# Nanobody mutations against a cyanobacterial metal-binding protein

The surface this nanobody covers is made of helices and neighbouring loops, where hydrophobic side chains lie beside glutamines and acidic residues. It belongs to the target, a metal-binding protein from Cyanobacteriota. Every structure and every effect on binding described here is computed, not measured.

Target sequence: MAQHVLIVCEACGSDKKTPGDTPGKRLMRQLQVLHQQWPRRAELDLETTGCLCVCDRPCAIAFVGTHKPSFLFGDLSPETSAEDLLIAAELYLDKADGMVPAYDLPLPLRSRRIARIPAAP

Starting nanobody: QVQLQESGGGTVQPGGSLKLSCSAAPEIRGRIQAVGWFRQAPGQEREFVAGIFLRLGLTYYADSVKGRFTISRDNAMNAVYLQMNSVKAEDTAVYYCAAQKTIPELTGEEEYDYWGQGTQVTVSS

Numbering runs sequentially along each chain, without an antibody scheme. Initially, the binder's CDR2 loop sets Phe53 against target Leu34, Leu56 against target Glu83, Leu86 and Ile87, and Leu58 against target Gln37, Trp38 and Pro39. CDR1 and CDR3 add further contacts. Each candidate is made from, and compared with, the best design so far, called the reference.

## I103P

Q: What does I103P do in CDR3?

A: It is predicted to be harmful. Binder Ile103 rests against target Val33, Leu34 and Glu83, and with proline the nanobody cannot be placed reliably. Proline's shorter reach and constrained backbone may both contribute.

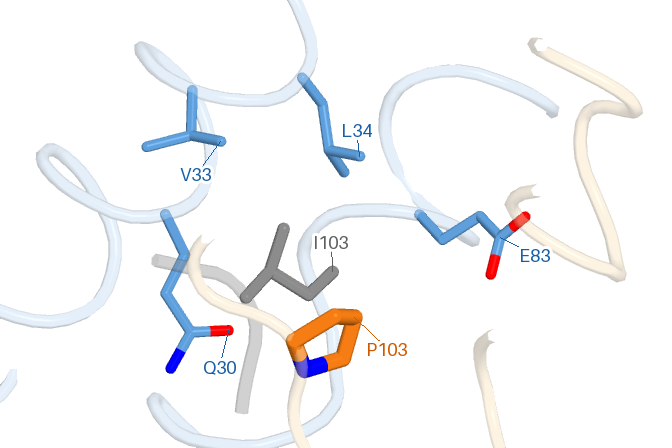
I103P beside target Val33, Leu34 and Glu83, with the old side chain gray, the new one orange and target residues blue. Throughout, dashed lines are the polar contacts of just the one model drawn; the description keeps to bonds found in a majority of the models.

## I103R

Q: How does arginine fare at the same position, in I103R?

A: This candidate is predicted to bind more weakly. Again no dependable binding arrangement emerges. A long, charged side chain probably suits target Val33 and Leu34 less well than isoleucine does.

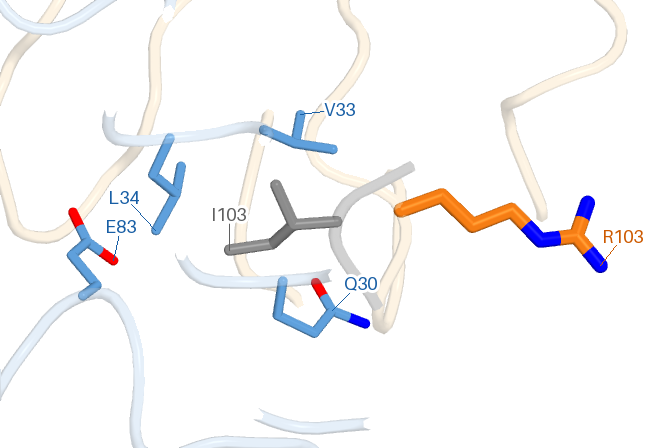
I103R with target Gln30, Val33, Leu34 and Glu83.

## F53I

Q: What follows when F53I removes an aromatic ring from CDR2?

A: The modelled interface deteriorates. Binder Phe53 lies against target Leu34, whereas the isoleucine variant has no trustworthy placement. Hydrophobic character alone seems insufficient here.

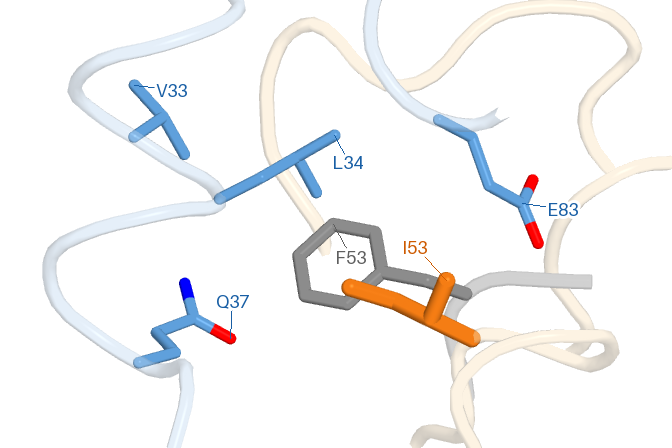
F53I with target Val33, Leu34, Gln37 and Glu83.

## R55K

Q: Does R55K, exchanging positive side chains in CDR2, matter?

A: It is predicted to be helpful and enters the reference. Lysine keeps arginine's backbone hydrogen bond and packing with target Glu83, and adds packing and a salt bridge with target Asp84. That charge pairing plausibly outweighs the lost contact between binder Leu58 and target Pro39.

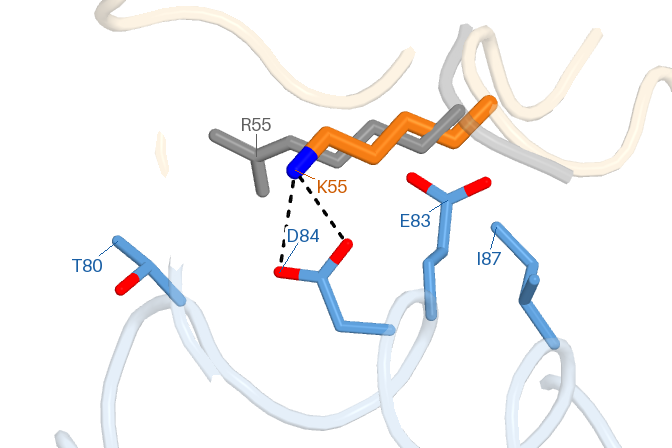
R55K with target Thr80, Glu83, Asp84 and Ile87.

## Q33R+K55R+T102I

Q: What happens when Q33R+K55R+T102I alters all three CDRs?

A: Binding is predicted to weaken. Binder Arg33 trades glutamine's hydrogen bond to the target Glu79 backbone for contact with target Thr80 and a salt bridge to target Glu83. Binder Arg55 still pairs with target Asp84, but it and Leu56 lose their backbone hydrogen bonds to target Glu83.

In CDR3, Ile102 only grazes target Gln30 and Glu79, where threonine pressed against the latter, and Ile103 leaves target Gln30. The lost hydrogen bonds may matter, but no single mutation can be blamed.

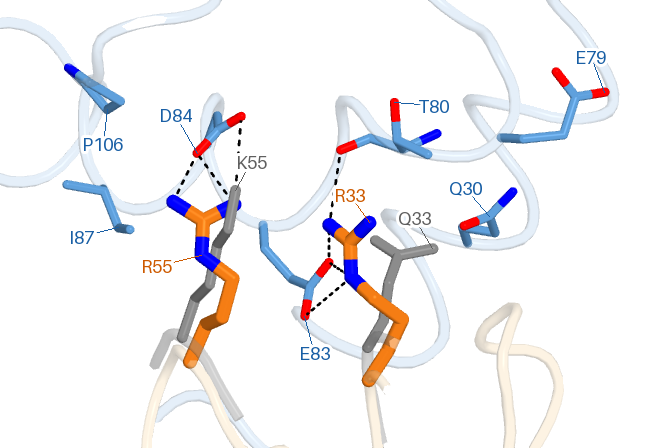
K55R and Q33R with target Glu79, Thr80, Glu83 and Asp84.

## K101L

Q: What comes of removing a CDR3 charge with K101L?

A: It is predicted to be harmless but brings no gain, so Lys101 stays. The lysine only brushes target Glu79 and leucine makes no lasting contact, suggesting that this position contributes little.

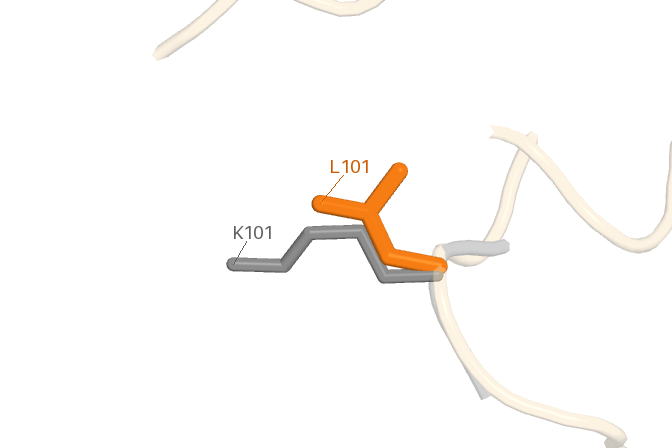
K101L, with no target residue near enough to draw.

## K55G+L58I+P104E

Q: How does K55G+L58I+P104E, spanning CDR2 and CDR3, compare?

A: It is predicted to bind far more tightly and becomes the reference. Binder Gly55 retains the backbone hydrogen bond to target Glu83 but gives up lysine's packing and salt bridge. Binder Ile58 covers target Gln37 and Trp38 as leucine did, and Glu104, like proline, merely skims target Val33.

Elsewhere, binder Thr102 gains contact with target Gln30, while binder Leu56 loses target Leu34. These contacts do not explain so large a gain, and the three mutations cannot be credited separately.

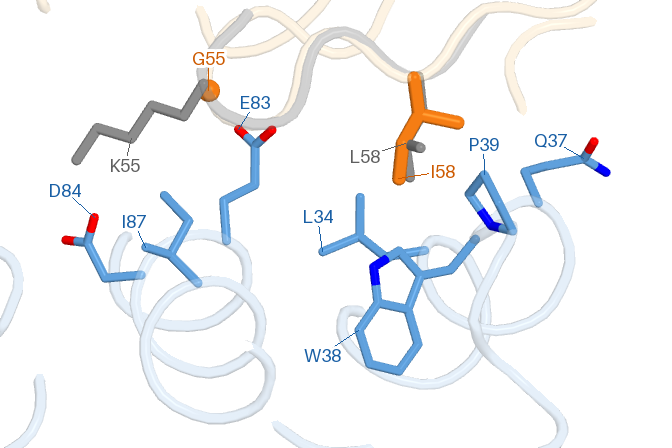
L58I and K55G with target Gln37, Trp38, Glu83 and Asp84.

## E104A

Q: What does trimming that CDR3 glutamate with E104A do?

A: The modelled interface improves, and Ala104 is carried forward. Either side chain hardly reaches target Val33, but binder Leu56 regains target Leu34. The benefit may come from that restored packing or from removing a negative charge near an acidic surface.

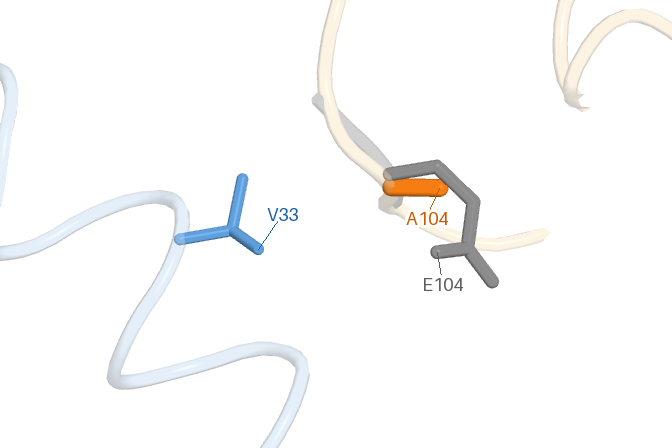
E104A with target Val33.

## T102D

Q: How does an aspartate in CDR3, T102D, fare?

A: It is predicted to be very harmful. Binder Thr102 sits against target Gln30, whereas aspartate only grazes target Gln30 and Glu79, and binder Leu56 loses target Leu34. Repulsion from target Glu79 is a likely contributor.

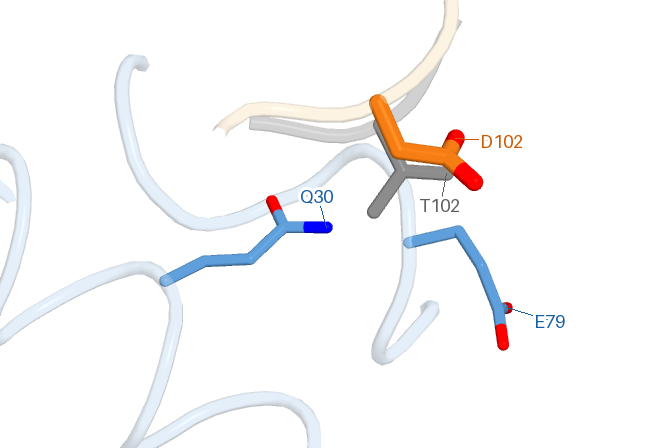
T102D with target Gln30 and Glu79.

## G55K+T102I

Q: What results from pairing lysine in CDR2 with isoleucine in CDR3, in G55K+T102I?

A: Tighter binding is predicted, and both mutations join the reference. Binder Lys55 keeps glycine's backbone hydrogen bond while restoring packing on target Glu83 and the salt bridge to target Asp84. Binder Ile102 extends threonine's contact with target Gln30 to target Glu79, perhaps lying along the carbon stretches of these polar side chains. Either mutation, or both, could supply the gain.

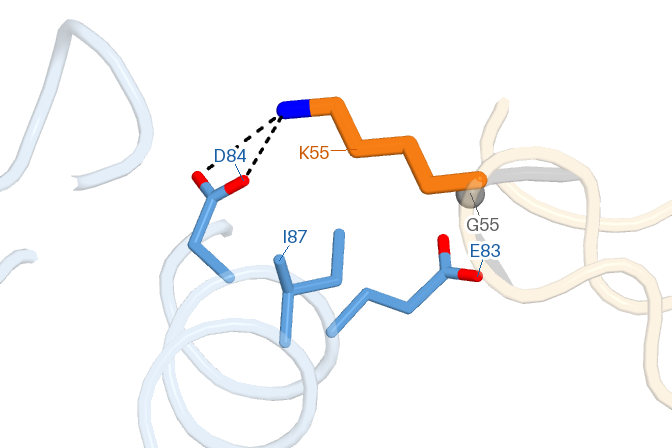
G55K with target Glu83, Asp84 and Ile87.

## T59F+I102V+I103F

Q: What is the effect of T59F+I102V+I103F in CDR2 and CDR3?

A: The modelled interface deteriorates sharply. In the reference, Thr59 has no stable target contact, Ile102 meets target Gln30 and Glu79, and Ile103 nestles among target Gln30, Val33, Leu34 and Glu83. The candidate cannot be positioned with confidence. Crowding by binder Phe103 is plausible, but that mutation is not tested alone.

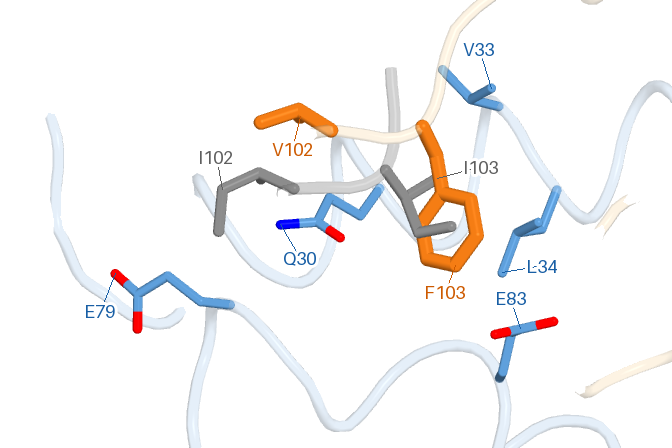
I103F and I102V with target Gln30, Val33, Leu34, Glu79 and Glu83.

## F53V

Q: What does a small, branched side chain do in CDR2, with F53V?

A: It is predicted to be harmful. Binder Phe53 spans target Val33 and Leu34, while valine meets target Leu34 and Glu83. Binder Leu56 also loses its packing against target Leu34 and Glu83, and binder Ile103 against the latter. The ring may therefore help seat its neighbours.

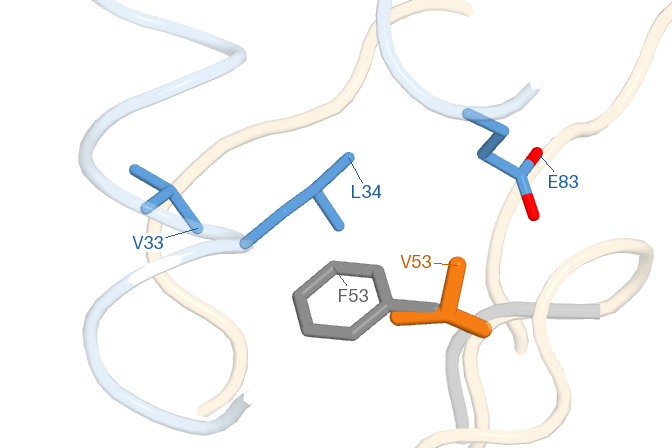
F53V with target Val33, Leu34 and Glu83.

## Q33R

Q: How does the CDR1 mutation Q33R behave alone?

A: The candidate is predicted to bind more weakly. Glutamine's hydrogen bond to the target Glu79 backbone gives way to contact with target Thr80, this time without a salt bridge. That specific bond appears more valuable than extra positive charge.

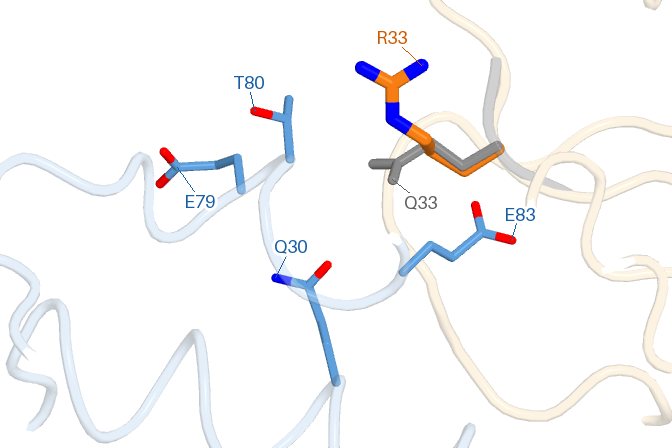
Q33R with target Glu79, Thr80 and Glu83.

## L54R+K55R+A104T

Q: What about L54R+K55R+A104T, with adjacent arginines in CDR2 and threonine in CDR3?

A: The combination is predicted to be harmful. Binder positions 54 and 104 still only brush target Glu83 and Val33, respectively. Binder Arg55 reproduces lysine's contacts, including the salt bridge, and binder Phe53 gains target Gln37. The contacts leave the decline unexplained.

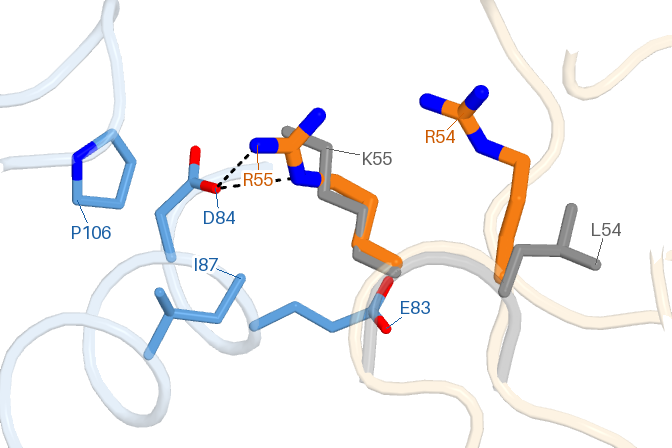
K55R and L54R with target Glu83, Asp84 and Ile87.

## F53L+L54V+Y60N

Q: What happens when F53L+L54V+Y60N shrinks three CDR2 side chains?

A: Much weaker binding is predicted. Binder Leu53 keeps target Leu34 but loses target Val33, and Val54 remains marginal beside target Glu83. Binder Asn60 lacks tyrosine's contact with target Gln37. Although binder Ile58 gains target Pro39, binder Ile103 loses target Gln30 and Val33. Removing two aromatic rings probably loosens the packing, though their separate effects are unknown.

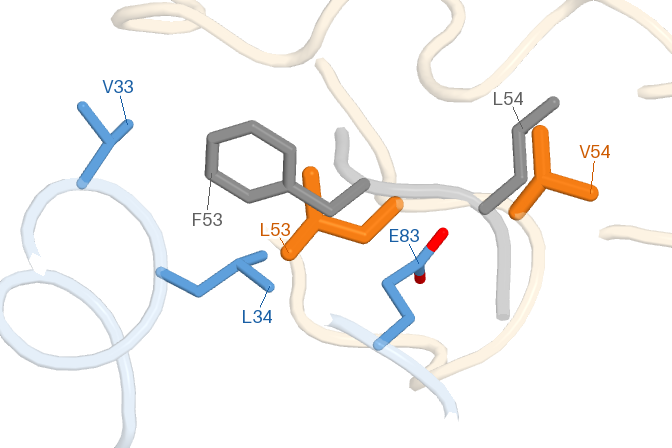
F53L and L54V with target Val33, Leu34 and Glu83.

## F53I+I103L

Q: How do the hydrophobic exchanges F53I+I103L fare in CDR2 and CDR3?

A: The modelled interface deteriorates greatly. Binder Phe53 and Ile103 share target Val33 and Leu34 in the reference, and replacing both leaves no credible placement. F53I is already predicted to be harmful in the starting design, so the part played by I103L is uncertain.

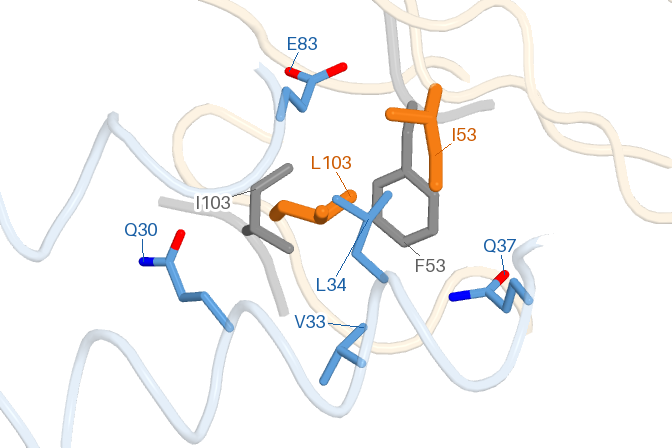
I103L and F53I with target Gln30, Val33, Leu34 and Glu83.

## The resulting design

The best design overall carries R55K+L58I+T102I+P104A relative to the start. It is predicted to bind far more tightly than the starting nanobody, and its interface is modelled with confidence.

Final nanobody: QVQLQESGGGTVQPGGSLKLSCSAAPEIRGRIQAVGWFRQAPGQEREFVAGIFLKLGITYYADSVKGRFTISRDNAMNAVYLQMNSVKAEDTAVYYCAAQKIIAELTGEEEYDYWGQGTQVTVSS

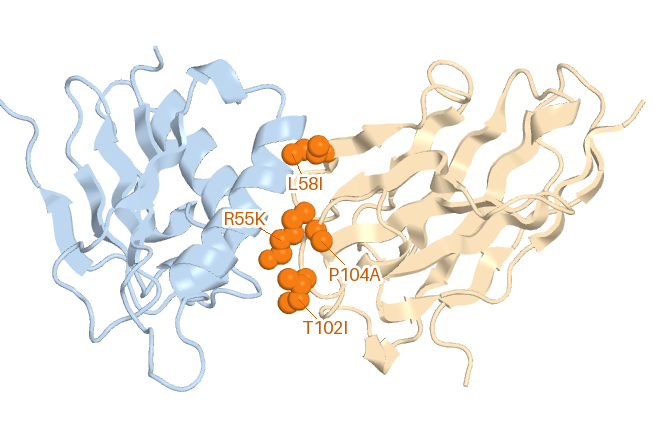
The whole final complex, with the target pale blue, the binder pale orange and side chains that differ from the start as orange spheres.

## What this target wants from a binder

The predictions favor a hydrophobic centre with well-matched shapes: aromatic Phe53 and branched Ile103 on the binder cover target Val33 and Leu34, while binder Leu56 reaches target Leu34, Leu86 and Ile87. Around it, binder Ile58 meets target Gln37 and Trp38, binder Tyr60 meets target Gln37, and binder Ile102 lies against target Gln30 and Glu79.

The favored polar contacts are binder Gln33's hydrogen bond to the target Glu79 backbone and backbone hydrogen bonds from binder positions 55 and 56 to target Glu83. Binder Lys55 pairs with target Asp84 and is preferred to arginine, although a strong glycine-containing candidate suggests that this salt bridge is dispensable. At binder position 104, alanine is preferred to glutamate.

On the binder, the predictions argue against smaller aliphatic side chains at 53, proline or arginine at 103, aspartate at 102 and arginine at 33. Despite the target's acidic residues, adding positive charge is no general route to tighter predicted binding.